Scientist: The target is the PTS system transporter subunit IIA from Lactobacillaceae: MNNVANFVDVVTAFDIDADSKEEAIKAVITKLDAAGKLLDKEKFQADVFAREAELPTYIGFGFGLPHSQSDYVKDATIGIGKLTHPVEWNDGKKADFIFLIAVPYGGKENTHLKILANLSRLLMHDDFRDKLRSTSETEVRDLLMASQNPHRSE

The starting nanobody is: DVQLVESGGGLVQPGGSLRLSCAASGDIDSINFAGWYRQAPGKQRELVATILDNGSADYADSVKGRFTISRDNAKNTVYLQMNSLRPEDTAVYYCNADIRPSSGSPGEYWGQGTLVTVSS

Co-folded model of the target and the binder:
């Protein structure tokens, strides 16, 4: 199993005051672009919305995982967004926490799938979700990076 | 107790199709996340397809457009439809799922693997 933590950057966007899923996703993408992770902000945004429109990326417990493998991503990055209030994500279910996954094409070993699988497994655990929701923006990056260690702390 | 049981592997010619099944047995409340992995001889195990409980699916580049992951929640079964098979698809295929039993804590489960051989 590859060590995803060594190849994935983390960018944070807390206190997002959005009224819709689309606004929330845009706010996280703006932070990714400001951090130099995107080659074309608008085209990457379109790729993420196209993927979300196939089926919503709601994973339960108030979490969304909007994502795209895209020509317009420079470096594989997870954008961690926390909203000030929940917004509609999937058929009446709301999310207030986002893991936006940005991965370039041509990456080795299907990095986007590895990130999705690892995050999905972490987010199924009550103790991890509780840590996420109680942690600060400066700490959440370290929490996720530690959880992506090749030994997968539990 | 809870087990994942794979079936549907076999020998097929290039360009052919196979459908793999992964049935979860036991007293199961839900399957939350599932994926298909494969391991070719001498290679590391790789994730080829994932599916969320609502059917939202994602694929490895090498199989996108040829493979389709799906699920039937009433049967607690996950499928991998493999079309346009190539010799490089030869591998043991494993299913993996996060399963919530009817009683007890959710856990990660693996199937035993099913061999797919693509050869002329």
């Amino acid at each position: 199993m590859n060590n995803v933590a060594n190849f994935v950057d983390v960018v944070t966007a807390f206190d997002i005051d959005a009224d819709s899923k689309e606004e929330a996703i845009k706010a996280v993408i703006t932070k990714l672009d400001a951090a130099g992770k995107l080659l074309d902000k608008e085209k990457f945004q379109a790729d993420v919305f196209a993927r979300e429109a196939e089926l919503p990326t709601y994973i339960g417990f108030g979490f969304g995982l909007p994502h795209s493998q895209s020509d317009y991503v420079k470096d594989a990055t997870i954008g961690i967004g926390k909203l000030t209030h929940p917004v509609e994500w999937n058929d009446g279910k709301k999310a207030d926490f986002i893991f936006l996954i940005a991965v370039p094409y041509g990456g080795k070993e299907n990095t986007h799938l590895k990130i999705l699988a690892n995050l999905s497994r972490l987010l199924m655990h009550d103790d991890f979700r509780d840590k996420l929701r109680s942690t600060s923006e400066t700490e959440v990056r370290d929490l996720l990076m530690a959880s992506q260690n090749p030994h997968r702390s539990e | 107790d809870v087990q994942l049981v794979e079936s549907g592997g076999g020998l097929v010619q290039p360009g052919g199709s196979l459908r793999l099944s992964c049935a979860a047995s036991g007293d199961i409340d839900s399957i939350n996340f599932a994926g298909w992995y494969r391991q070719a001889p001498g290679k590391q195990r790789e994730l080829v397809a994932t599916i969320l409980d609502n059917g939202s699916a994602d694929y490895a580049d090498s199989v996108k457009g040829r493979f389709t992951i799906s699920r039937d929640n009433a049967k607690n079964t996950v499928y991998l439809q493999m079309n346009s098979l190539r010799p490089e698809d030869t591998a043991v295929y494993y299913c993996n799922a996060d399963i919530r039993p009817s009683s007890g804590s959710p856990g990660e489960y693996w199937g035993q693997g099913t061999l797919v051989t693509v050869s002329s």

Colleague: All structures and binding effects here are predictions, and none is measured.

Scientist: Numbering sequentially along each chain, what does Y59R in the binder's CDR2 do?

Colleague: The design is inferior by the score. Neither it nor the starting sequence has a reliable pose, so contacts cannot explain the cost of trading an aromatic ring for a positive charge.

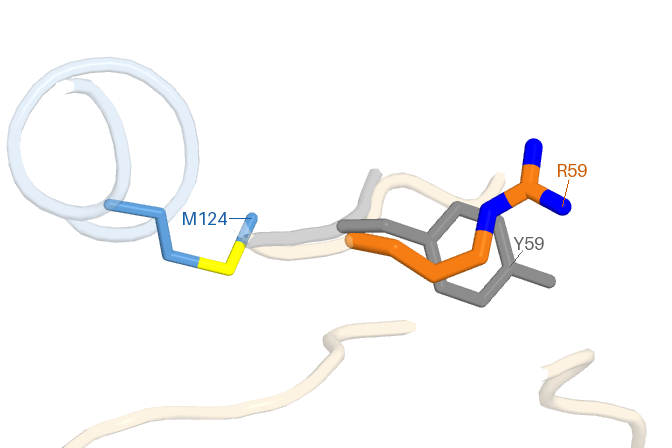
Y59R near target M124, with the old binder overlaid on the new pose, the old side chain gray, the new one orange and target residues blue. Here and below, any dashes link polar atoms that lie close in one sampled model; the text goes by what most predictions agree on, which may be fewer bonds.

Scientist: What about a small, neutral side chain there, Y59N?

Colleague: The calculation disfavors it too. The pose remains uncertain, and the parent keeps its tyrosine.

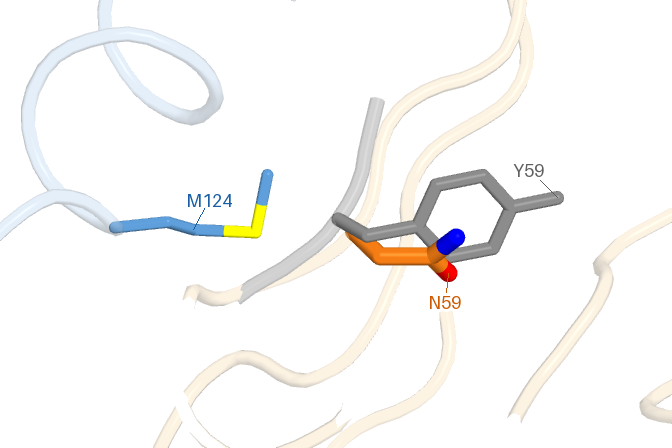
Y59N near target M124, with the old binder overlaid on the new pose.

Scientist: And D58E, next door in CDR2?

Colleague: It scores about level with the parent and is not kept. Glutamate preserves the negative charge on a longer arm, but neither placement is dependable enough to interpret.

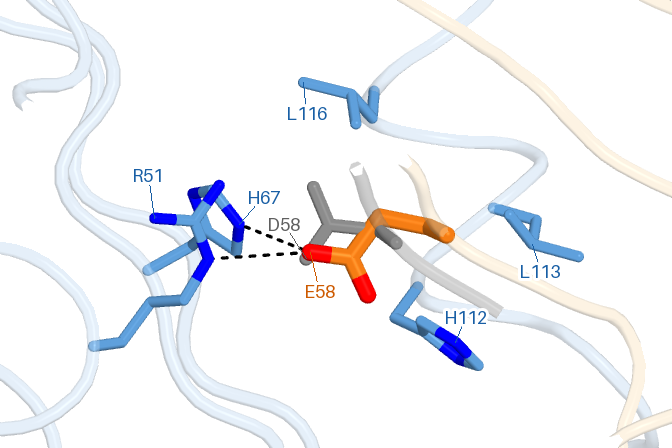
D58E with target R51, H67, H112, L113 and L116.

Scientist: How does S56T, also in CDR2, fare?

Colleague: By the score, it is inferior. Threonine keeps the hydroxyl and adds a methyl group, though with the pose unresolved, the reason for the penalty is unclear.

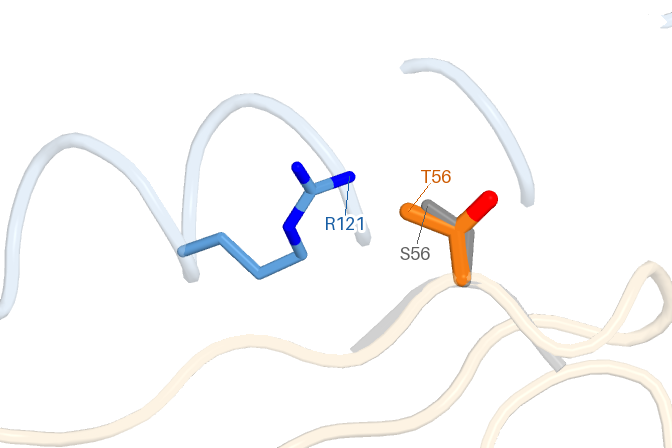
S56T near target R121, with the old binder overlaid on the new pose.

Scientist: Suppose position 58 becomes hydrophobic, with D58I?

Colleague: That design is disfavored by the calculation. Since glutamate is tolerated, losing the charge may be the problem, but there is still no trustworthy pose to check that against.

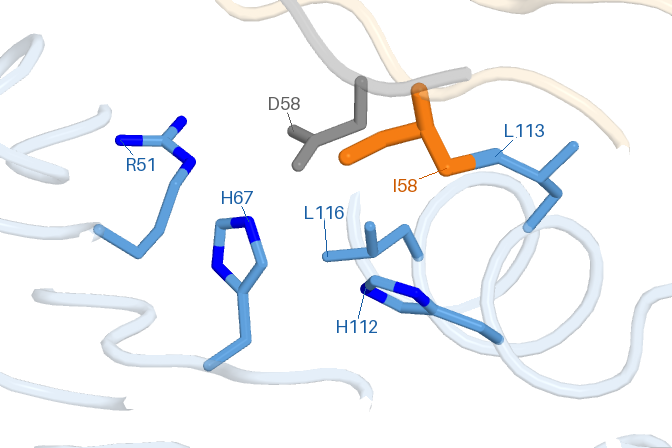
D58I with target R51, H67, H112, L113 and L116.

Scientist: What happens with L52F in CDR2?

Colleague: It is far superior by the score and becomes the parent. A credible pose emerges, with the phenylalanine resting against target T57, Y58, I59, L65, H67 and L116. Much of that surface is nonpolar, and a broad, flat ring probably covers it more fully than leucine can.

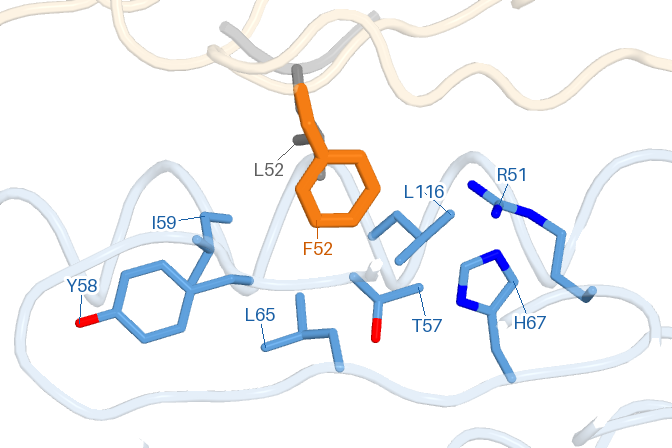
L52F with target R51, T57, Y58, I59, L65, H67 and L116.

Scientist: On that parent, what does N32F in CDR1 do?

Colleague: The calculation strongly favors it, and this design, carrying F32 and F52, is the new parent. The asparagine lies against target M124, while the ring also reaches target I59, F61 and S120. Replacing a polar amide beside these mostly greasy residues plausibly extends the hydrophobic contact around binder F52. That appears to outweigh the loss of packing between binder D98 and target R121.

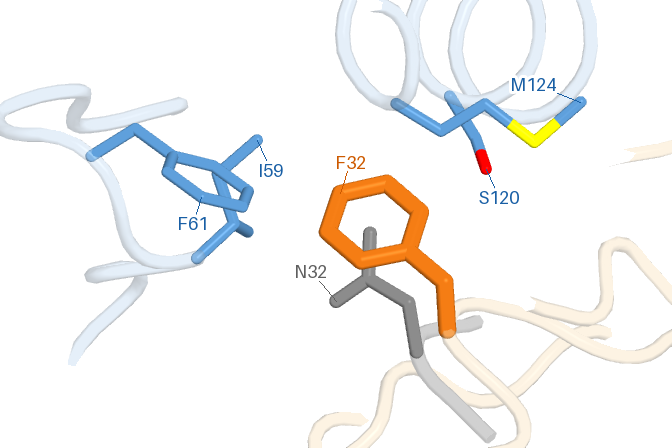
N32F with target I59, F61, S120 and M124.

Scientist: How about a ring in CDR3, with R100Y?

Colleague: The score is essentially unchanged, so the parent keeps R100. The arginine sits near target R129, positive charge beside positive charge. Tyrosine removes that pairing, leans on target F61 and M124, and hydrogen bonds to the M124 backbone. These attractive-looking contacts bring no predicted gain, and the structure does not show why.

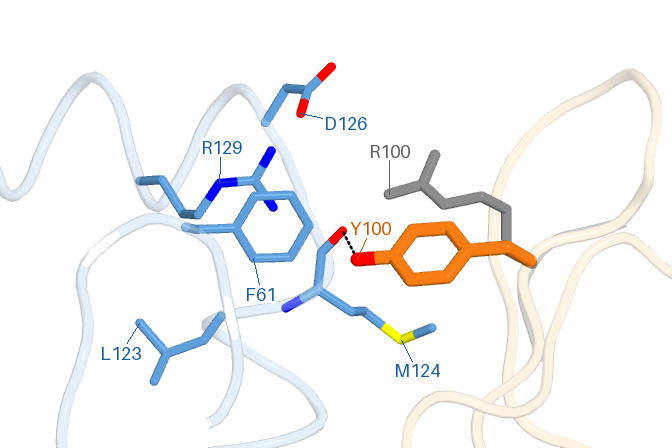
R100Y with target F61, L123, M124, D126 and R129.

Scientist: And N96R, earlier in CDR3?

Colleague: It is heavily disfavored by the calculation. The parent's asparagine hydrogen bonds to target R121. With arginine, the binder adopts another pose, and the new side chain only grazes target L116, A117 and S120. A long, positive residue is probably a poor partner for R121, in both size and charge.

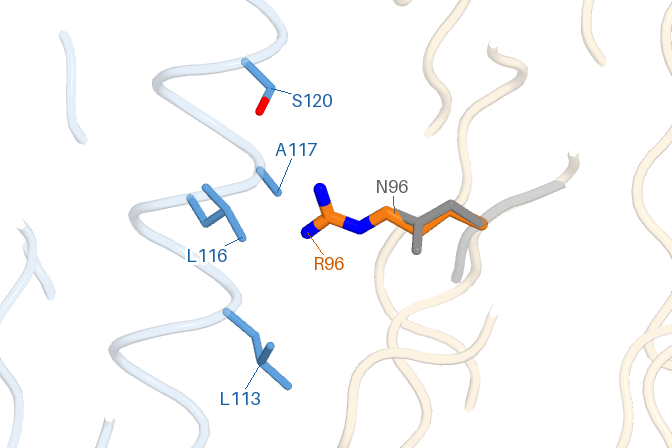
N96R with target L113, L116, A117 and S120, with the old binder overlaid on the new pose.

Scientist: Back in CDR2, what comes of F52I?

Colleague: The design is far inferior by the score. In the current parent, F52 nestles against target I59, L65 and S120, whereas isoleucine retains only I59. Both leucine and isoleucine fall well short of phenylalanine, which suggests that this spot needs the reach and shape of a ring as well as hydrophobicity.

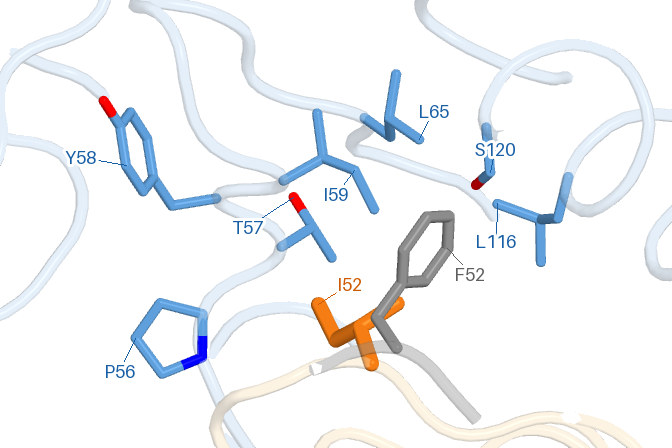
F52I with target P56, T57, Y58, I59, L65, L116 and S120.

Scientist: What does D98S do in CDR3?

Colleague: The calculation disfavors it by a wide margin. Aspartate hydrogen bonds to target S120 and lies against target M124. Serine keeps the M124 contact but loses the bond, perhaps because it is shorter and uncharged. Elsewhere, a backbone hydrogen bond to target N110 passes from binder L47 to binder D61, hinting at a wider shift.

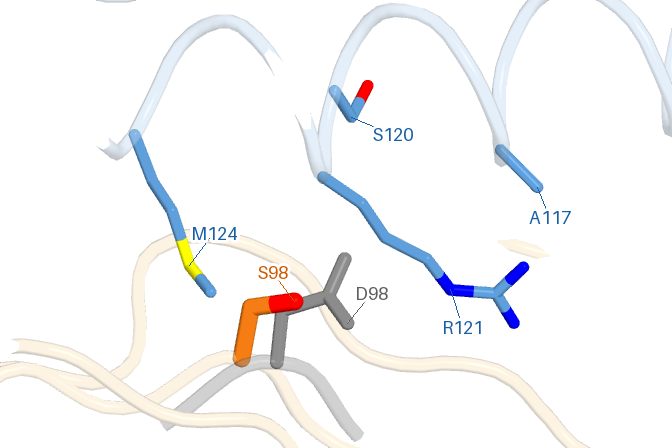
D98S with target A117, S120, R121 and M124.

Scientist: And D98N, which keeps the size of aspartate?

Colleague: That is also far inferior by the score. Asparagine still touches target M124, but its hydrogen bond goes to the backbone of target S120. The same exchange occurs at target N110, while binder F32 loses target F61 and binder S56 loses its hydrogen bond to target R51. Serine and asparagine both lack the carboxylate, so that charged, strong hydrogen-bond acceptor probably helps hold the whole binder in register.

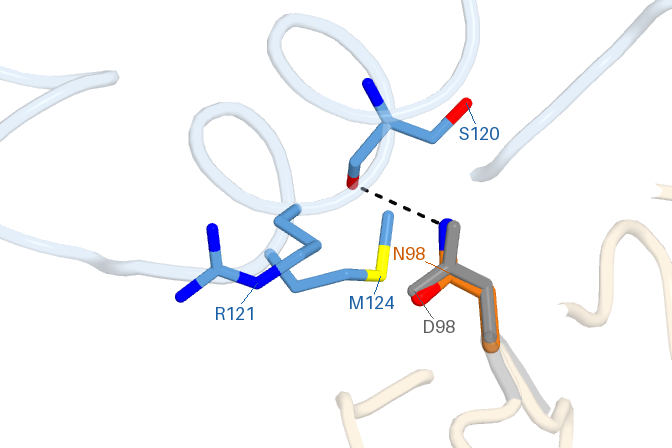
D98N with target S120, R121 and M124, with the old binder overlaid on the new pose.

Scientist: What about the CDR2 mutation Y59D?

Colleague: It is disfavored by the calculation. Tyrosine and aspartate both hydrogen bond to target H112 through the binder's backbone, so the contacts leave the drop unexplained. With arginine and asparagine also inferior on the starting sequence, the tyrosine may support the nanobody's own local structure, but that is only an inference.

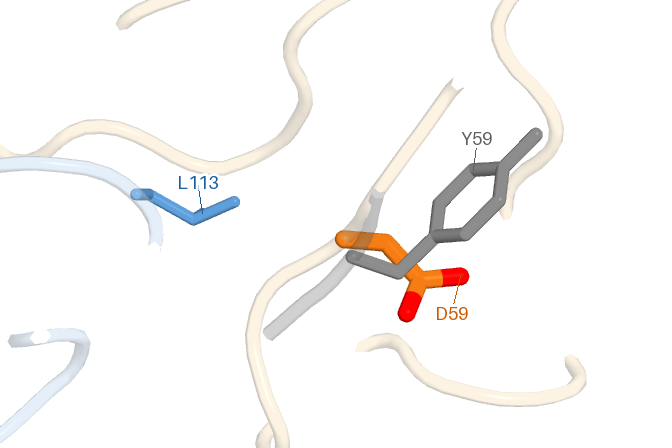
Y59D near target L113.

Scientist: How does D58Q compare with the parent?

Colleague: By the score, it is greatly inferior. Binder D58 forms a salt bridge with target R51, hydrogen bonds to target H67, and sits against H67 and target L116. Glutamine merely rests on target L113 and L116. The backbone bonds from binder L47 to target N110 and from binder Y59 to target H112 vanish too. The negative charge seems to anchor this region, which fits the earlier tolerance of glutamate and penalty for isoleucine, although those poses are uncertain.

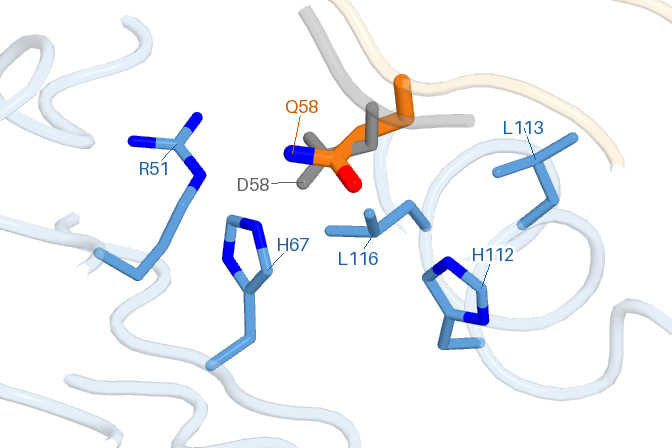
D58Q with target R51, H67, H112, L113 and L116.

Scientist: What is the effect of G107R in CDR3?

Colleague: The calculation strongly disfavors it. Glycine just brushes target M124, while arginine, in a changed pose, makes only glancing contact with target L113. The loop may need glycine's flexibility, or a bulky positive group may be unwelcome near target R121. This mutation cannot separate those explanations.

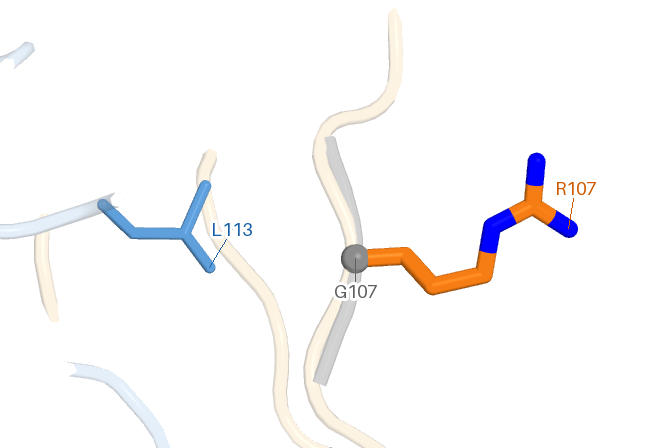
G107R near target L113, with the old binder overlaid on the new pose.

Scientist: Which design is best overall?

Colleague: The one carrying L52F and N32F, which is far superior to the start by the score and has a confidently predicted interface: DVQLVESGGGLVQPGGSLRLSCAASGDIDSIFFAGWYRQAPGKQRELVATIFDNGSADYADSVKGRFTISRDNAKNTVYLQMNSLRPEDTAVYYCNADIRPSSGSPGEYWGQGTLVTVSS

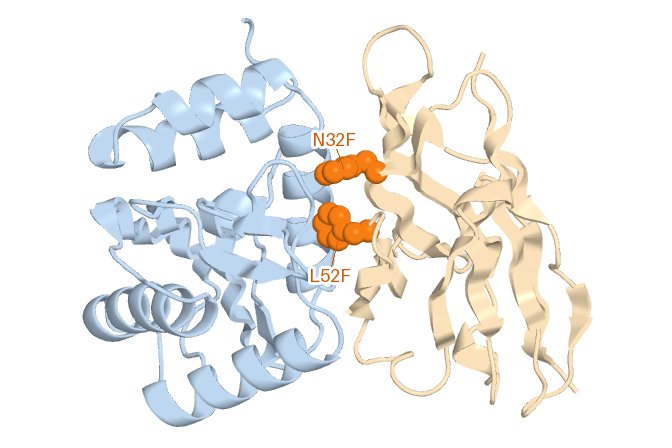
The final complex, with the target pale blue, the binder pale orange and the side chains changed by N32F and L52F as orange spheres.

Scientist: So what does this target want from a binder?

Colleague: The predictions favor aromatic rings at binder positions 32 and 52, together covering target I59, F61, L65, S120 and M124. Binder F33 lies against target L116, A117 and S120, though no mutation tests it.

Around that core, they favor specific polar partners: an acid at binder 58 for target R51 and H67, aspartate at 98 for target S120, and asparagine at 96 for target R121. Binder E108, also untested, forms a salt bridge with that arginine. Binder S56, Y59 and G107 are best retained, while position 100 accepts arginine or tyrosine about equally.

The changes to avoid, by these predictions, are leucine or isoleucine at binder 52, neutral replacements for the acids at 58 and 98, and arginine at 96 or 107, where it comes with a different pose and much weaker predicted binding.